Interviewer: What is the target?

Designer: A CheW-like domain-containing protein from Pseudomonadota. The binding site spans several strands, neighbouring loops and a helix near the C-terminus.

Interviewer: The target sequence is: MSDAHLTQLLTQRREISADVVNVDEPLHQLVLVQIGDQSFAFLGKHIREILVRPTVYFVPGCPESMEGVINLRGSIESVIRLHGLLQVASQSASDQSGFVLMGETEQLTSGIRVEALIDMIEVVESGLQPPPSSLPIHLTPYVSHIVSYQHKPVAVLSLQQLFADYAQGLG

The starting design, a 69-residue minibinder, is: MEEFREAIESFLEVAFEIGVDNYDDVFSVLSLHLKHMGVSEDEFREAFREIFARELEEYRRRRRRRRRR

Predicted starting complex, target first:
Amino acid sequence: MSDAHLTQLLTQRREISADVVNVDEPLHQLVLVQIGDQSFAFLGKHIREILVRPTVYFVPGCPESMEGVINLRGSIESVIRLHGLLQVASQSASDQSGFVLMGETEQLTSGIRVEALIDMIEVVESGLQPPPSSLPIHLTPYVSHIVSYQHKPVAVLSLQQLFADYAQGLG
Amino acid sequence: MEEFREAIESFLEVAFEIGVDNYDDVFSVLSLHLKHMGVSEDEFREAFREIFARELEEYRRRRRRRRRR
């Protein structure tokens, strides 16, 4: 084992270190979605996976805000609609547009039905702006930030607050 | 209370048919919806325990009969 090989390995480790040091601004991942006829974003840290056209099994007698259940790799998960909490109308699109975001917070795990997946982006911390005072009153509890996407404001939703209110029977 | 019990039965029937029979998993998922069903936590816990055991036994009995045919 030569000194040149060891030097090469140490040089590689230094370069990796330098790249990490050069990324010193906090980055936040956002999942941009369509719910009803409006665009929203979730923090990527709360979205465990995105399911494309999963089979959701209807459960008779359950509330409308519960679309149904899925078998996710041997575990059962519910799929809920946030449309009532957000006061948006469900689009009449077929299940073929169907995305389900598996959301997880410290308190709750559930699938979330969205009409479309718009994009997945990264923003620096300074790109997360406080919500404006003009925000509709029904959205005030659920919007943590505003982000600019393609020159349009998009509300960043608090999944934690949405799940908490859902579990309290709202929506 | 009869409507919420029917909802539990329907939920369990779906869960068993899609291959999930773990008590804690099914309890946890259904408990997310308690307030939407207008049910106290105590009423739910008591009813779920009773209904889960009964429905699981009936489901397994039905599957055994189908295999023997």

How firm is the evidence, and where does the binder sit?

Designer: All structures and outcomes here are a model's predictions, plausible but never measured. The binder's first helix lies by target Val59 and Pro60, and its second runs from target Ile76 toward Tyr166. Every change is in the binder and is compared with the working design, the best so far.

Interviewer: How would p.Ala7Ser with p.Ala15Met alter engagement with the target?

Designer: It greatly weakens predicted engagement. Met15 rests on target Val69 and Ile76, where alanine only grazed Ile76, while Ser7 makes little contact. Binder Phe11 loses Ile76, so the longer side chain may be competing for its space.

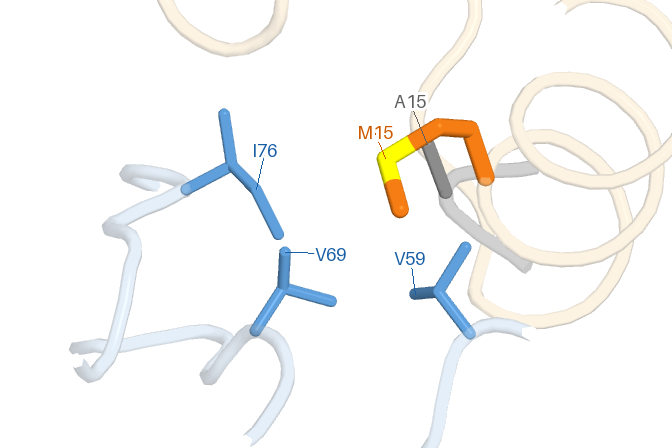
Binder change p.Ala15Met beside target Val59, Val69 and Ile76, with the old side chain gray, the new one orange and target residues blue. These views use one predicted model apiece and draw its polar contacts as dashes; only those that persist from model to model count as bonds in the text.

Interviewer: True or false: p.Ala15Phe with p.Val20Asn would boost affinity.

Designer: False; predicted affinity falls sharply. Asn20 keeps valine's contact with target Ile76. Phe15 reaches target Val69 and Ile76, and binder Phe11 again loses Ile76, which suggests the same crowding.

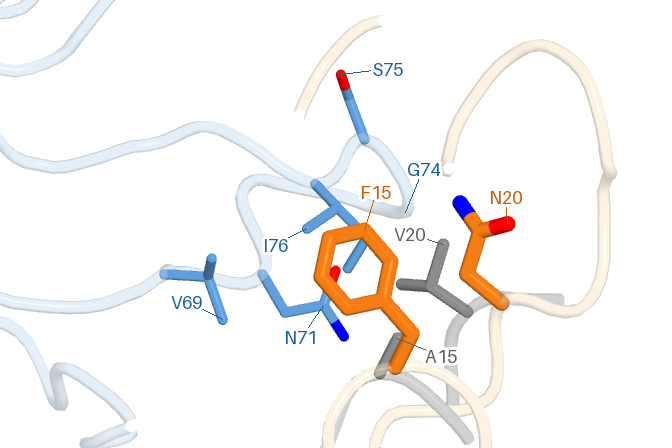
Changes p.Val20Asn and p.Ala15Phe near target Val69, Asn71 and Ile76.

Interviewer: Does the p.Glu13Arg, p.Val29Thr variant show enhanced affinity?

Designer: Yes, enhanced in the prediction, and it becomes the working design. Threonine keeps valine's shape and its contacts with target Ile76, Glu77 and Ser78, while adding a hydrogen bond to the Ile76 backbone. Binder Asp25 now bonds to that backbone too. Position 13 has no lasting contact before or after, so Thr29 is the likelier cause, though it isn't tested alone.

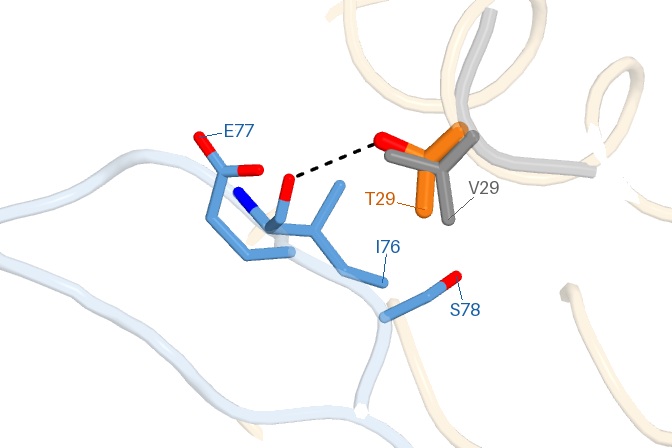
Change p.Val29Thr beside target Ile76, Glu77 and Ser78.

Interviewer: Do p.Phe11Asp, p.Ile18Glu, p.Val20Asn and p.Lys35Arg make a weaker binder?

Designer: Yes, weaker as modelled. Phe11 filled a hydrophobic patch of target Val59, Met66, Val69 and Ile76, which the small, charged aspartate hardly reaches. Arg35 loses target Ala167. Glu18 hydrogen bonds to target Tyr57 and Asn71, and Asn20 to the Gly74 backbone, but these apparently don't compensate.

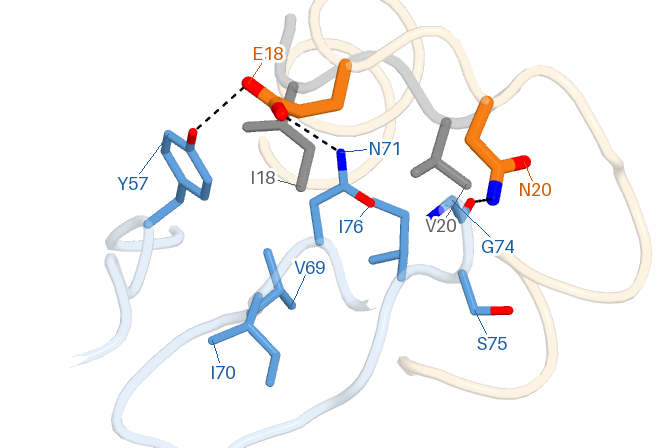
Changes p.Ile18Glu and p.Val20Asn near target Tyr57, Asn71, Gly74 and Ile76.

Interviewer: How would p.His33Leu with p.Lys35Leu affect engagement?

Designer: Predicted engagement drops steeply. His33 hydrogen bonded to target Ser78 and Tyr166; leucine's side chain cannot, and it retains only the contact with Met66. Leu35 gives up lysine's contacts with target Ala167 and Gln168. Either loss could matter.

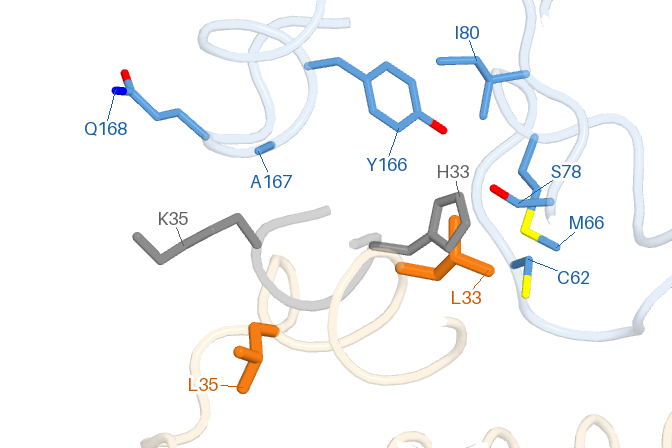
Changes p.His33Leu and p.Lys35Leu near target Met66, Ser78, Tyr166 and Gln168.

Interviewer: True or false: p.Ser10Asn, p.Val26Ile, p.Lys35Asn and p.Arg54Val would raise affinity.

Designer: True, predicted affinity goes up, and all four join the working design. Asn10 adds a hydrogen bond to the backbone of target Pro60, which serine only leaned on. Asn35 bonds to the target's Ala167 backbone and stays against Gln168. Position 26 still just brushes target Ile76, and position 54 stays off the interface. The amides plausibly help by satisfying exposed backbone groups, but neither is isolated.

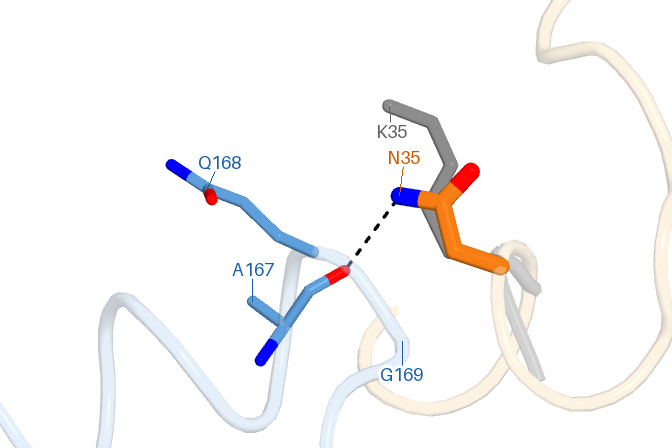
Change p.Lys35Asn beside target Ala167, Gln168 and Gly169.

Interviewer: Does a variant with p.Phe11His, p.Ala15Thr, p.Val20Arg and p.Met37Phe show improved affinity?

Designer: No, it is expected to be much diminished. The more polar His11 only skims the patch phenylalanine covered. Thr15 meets target Ile76, Arg20 bonds to the target's Gly74 backbone, and Phe37 adds target Cys62. Binder Asp25, however, loses its bond to Ile76. The loosened hydrophobic patch is a likely contributor.

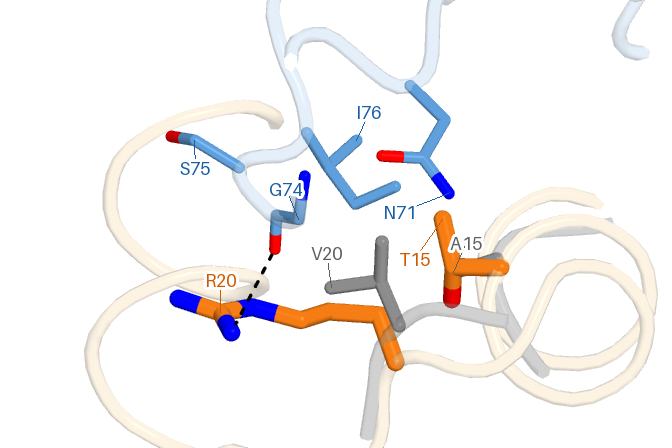
Changes p.Val20Arg and p.Ala15Thr near target Asn71, Gly74, Ser75 and Ile76.

Interviewer: Do p.Phe11Ile, p.Ala15Asn, p.Thr29Phe and p.Leu32Val weaken binding?

Designer: Yes, severely in the prediction, and the model finds no reliable placement for the binder. Phe29 lacks the hydroxyl that suited target Ile76's backbone, and Val32 is shorter than the leucine that reached target Leu108, Tyr166 and Ala167. With no trustworthy new contacts, the cause stays open.

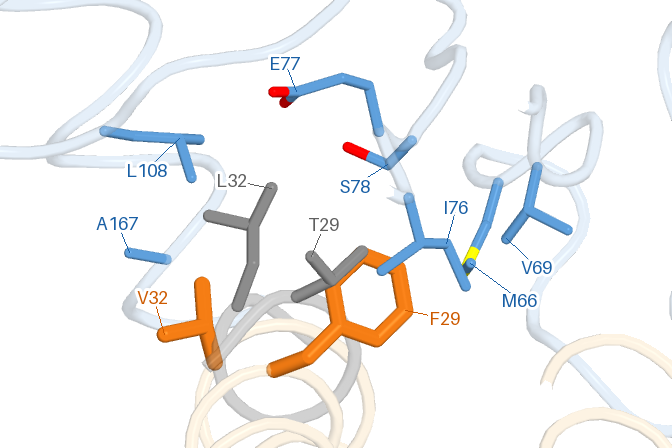
Changes p.Thr29Phe and p.Leu32Val near target Ile76, Ser78, Leu108 and Ala167.

Interviewer: What would p.Ala7Met, p.Ile18Arg, p.Leu32Arg and p.Met37Leu do to engagement?

Designer: They weaken modelled engagement. Arg32 gains a salt bridge with target Glu77 and a bond to the Thr109 backbone, but leaves Tyr166 and Ala167. Arg18 bonds to target Tyr57, Met7 meets target Cys62, and Leu37 draws back from target Pro63. Binder Phe11 loses Ile76. The polar gains seem not to repay the lost packing.

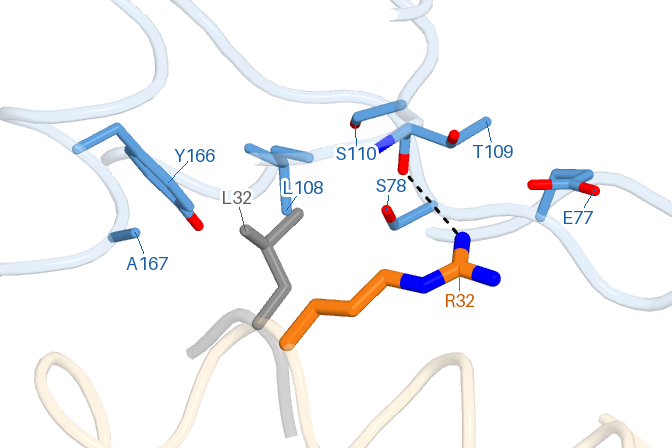
Change p.Leu32Arg near target Glu77, Leu108, Thr109 and Tyr166.

Interviewer: True or false: p.Asp25Asn with p.Met37Phe would boost affinity.

Designer: False; predicted affinity stays about level, so the working design stands. Asn25 preserves aspartate's contact with target Ser75 and its bond to the Ile76 backbone, suggesting the charge is dispensable. Phe37 touches target Cys62 as well as Pro63, without evident benefit.

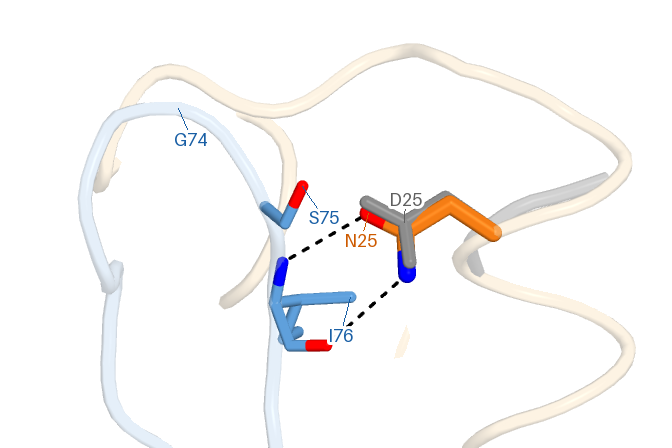
Change p.Asp25Asn beside target Gly74, Ser75 and Ile76.

Interviewer: Does the p.Asn10Leu, p.Leu32Phe variant have enhanced affinity?

Designer: No, computed affinity is diminished. Phe32 keeps leucine's partners and adds target Ile80, Ser110 and Phe163. But Leu10 forfeits the bond to target Pro60's backbone, and binder Met37 slips off target Pro63. Those losses may outweigh the broader packing, or the ring may fit poorly.

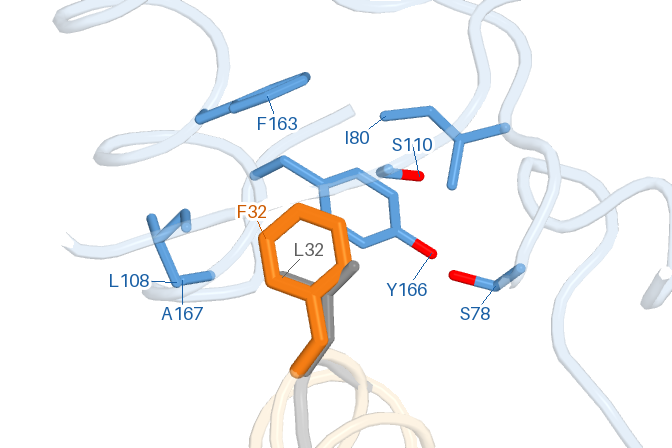
Change p.Leu32Phe near target Ile80, Leu108, Ser110, Phe163 and Tyr166.

Interviewer: Do p.Asn10Glu, p.Val14Tyr, p.Val20Ile and p.His36Tyr make a weaker binder?

Designer: Yes, far weaker by prediction, with no dependable bound arrangement. Glutamate cannot donate a hydrogen bond as Asn10 can. Tyrosines might also crowd the places where Val14 met target Val59 and His36 met target Pro63 and Tyr166, but that is conjecture.

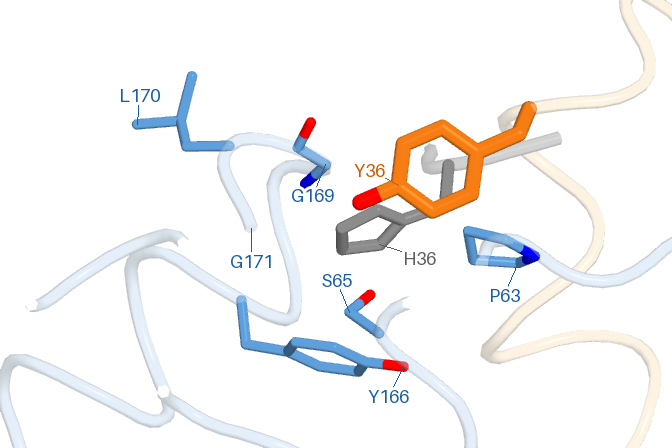
Change p.His36Tyr near target Pro63, Tyr166 and Gly169.

Interviewer: How would p.Thr29Asn with p.Met37Ile shift engagement?

Designer: Predicted engagement is essentially unchanged, and neither is kept. Asn29 swaps threonine's bond to target Ile76 for one to Ser78, so another small polar residue seems to serve. Ile37 loses target Pro63, suggesting that contact matters little.

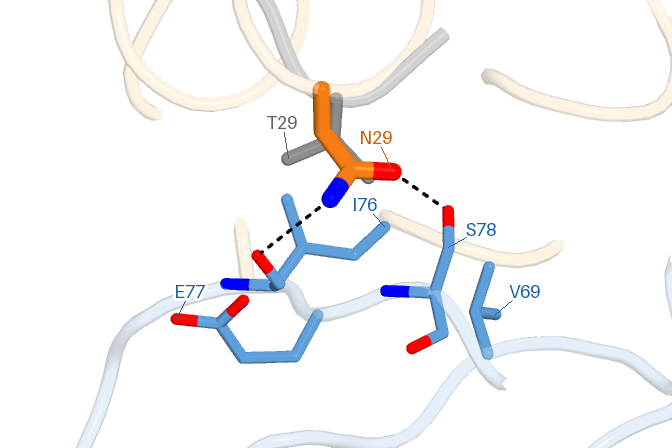
Change p.Thr29Asn beside target Ile76, Glu77 and Ser78.

Interviewer: True or false: p.Asn10Tyr, p.Phe11Tyr, p.Val14Met and p.Asp25Met would increase affinity.

Designer: False; predicted affinity plunges, and the binder's position becomes uncertain. Tyr11 would bring a hydroxyl to the hydrophobic patch, while the residues that bonded to target Pro60 and Ile76 are replaced by larger ones. No single change can be blamed.

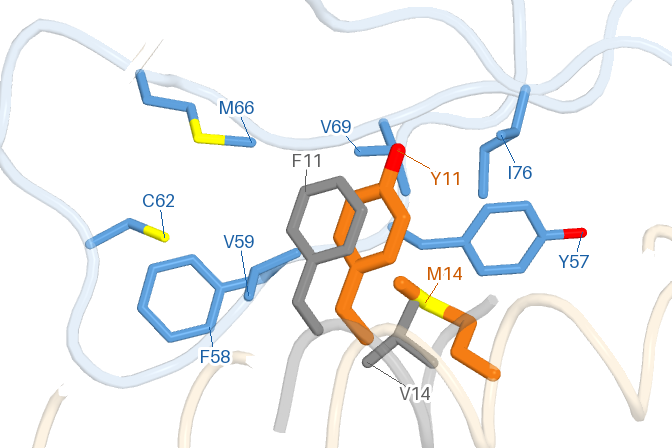
Changes p.Phe11Tyr and p.Val14Met near target Val59, Met66, Val69 and Ile76.

Interviewer: Does a variant carrying p.Val14Tyr, p.Ile18Met, p.Asp25Glu and p.Ile26Lys show higher affinity?

Designer: No, much lower as modelled. Position 14 moves from target Val59 to Tyr57, and binder Phe11 loses Val59 and Met66. The longer Glu25 no longer bonds to target Ile76, and Lys26 has no lasting contact. Met18 reaches Ile76 but lacks the backbone bond to target Asn71. Added bulk may be displacing the first helix.

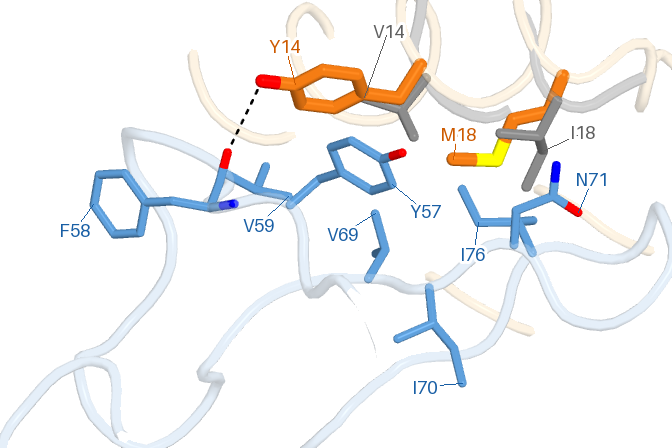
Changes p.Ile18Met and p.Val14Tyr near target Tyr57, Val59 and Asn71, with the old binder laid onto the new pose.

Interviewer: Does p.Ala7Pro with p.His36Arg weaken binding?

Designer: No, predicted binding is comparable, and the working design stays. Arg36 preserves histidine's contacts with target Pro63, Tyr166 and Gly169, including the Tyr166 backbone bond, and adds a bond to the Leu170 backbone. Pro7 settles against target Gly61. The contacts don't explain why these additions bring no gain.

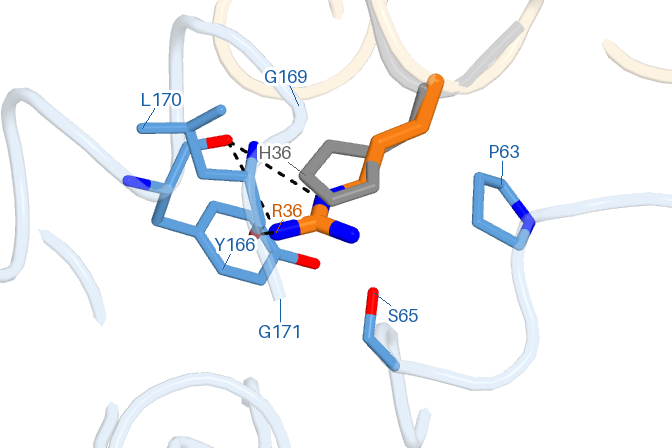
Change p.His36Arg near target Pro63, Tyr166, Gly169 and Leu170.

Interviewer: How would p.Asn10Asp, p.Asp25Ile, p.Leu32Tyr and p.His33Glu alter engagement?

Designer: They greatly weaken predicted engagement, leaving no credible pose. The residues that bonded to target Pro60, Ile76, Ser78 and Tyr166 are all replaced, and Glu33 would put a charge beside target Met66. Any of these could contribute, as could the bulk of Tyr32.

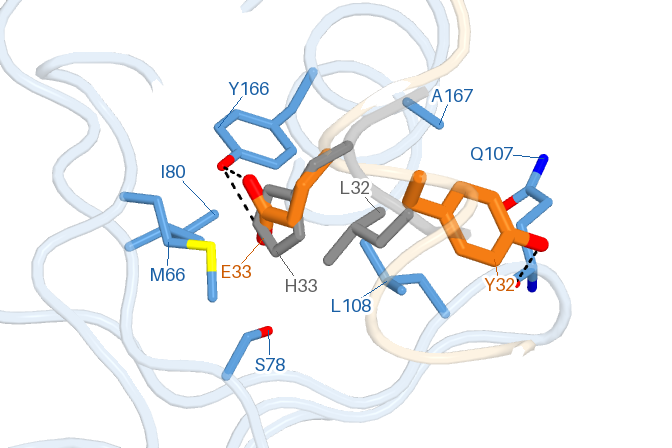
Changes p.His33Glu and p.Leu32Tyr near target Met66, Ser78, Leu108 and Tyr166.

Interviewer: True or false: p.Ala7Tyr, p.Phe11Ile, p.Ala15Leu and p.Ile18Met would boost affinity.

Designer: False; expected affinity goes far down. Ile11 holds only target Val59. Tyr7 takes up target Met66 and Leu15 takes Val69 and Ile76, while Met18 lacks the backbone bond to target Asn71. Sharing the patch among several side chains seems a poor substitute for one well-placed ring.

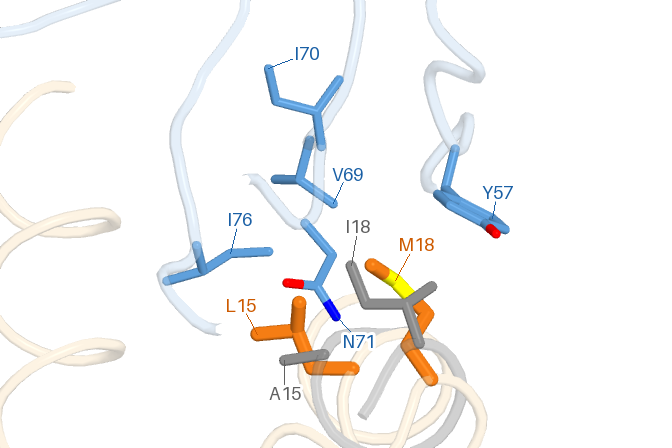
Changes p.Ile18Met and p.Ala15Leu near target Tyr57, Val69, Asn71 and Ile76.

Interviewer: Which design comes out best overall?

Designer: The one from the sixth trial, carrying p.Ser10Asn, p.Glu13Arg, p.Val26Ile, p.Val29Thr, p.Lys35Asn and p.Arg54Val. It is predicted to bind better than the start, with a confidently modelled interface.

Its sequence is: MEEFREAIENFLRVAFEIGVDNYDDIFSTLSLHLNHMGVSEDEFREAFREIFAVELEEYRRRRRRRRRR

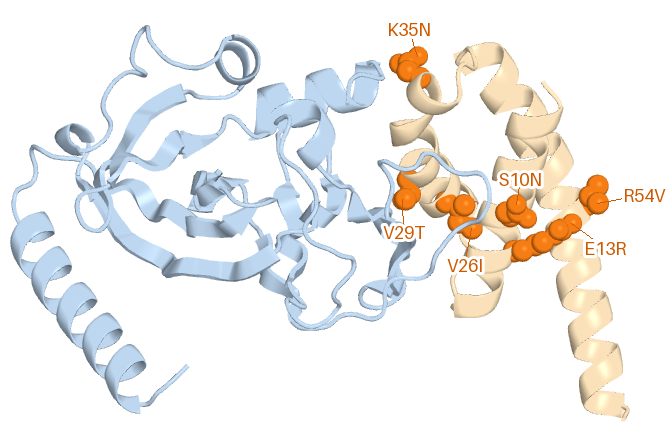
The final complex, with the target pale blue, the binder pale orange and side chains that differ from the start as orange spheres.

Interviewer: What does this target want from a binder?

Designer: The predictions favor a hydrophobic centre edged by hydrogen bonds, though grouped changes leave individual roles uncertain. Binder Phe11 covers target Val59, Met66, Val69 and Ile76, with compact Val14 and Ala15 nearby. Ile18 and Val20 lie by target Asn71, Leu32 meets target Leu108 and Tyr166, and His33 bonds to target Ser78 and Tyr166.

Short polar side chains suit the target's exposed backbone: asparagine at binder positions 10 and 35, aspartate or asparagine at 25, and threonine at 29, where asparagine bonding to target Ser78 also serves. Position 36 accepts histidine or arginine, and 37 is tolerant.

The predictions argue against replacing binder Phe11 or His33, enlarging positions 14 and 15, and trading hydrophobic packing for charged contacts.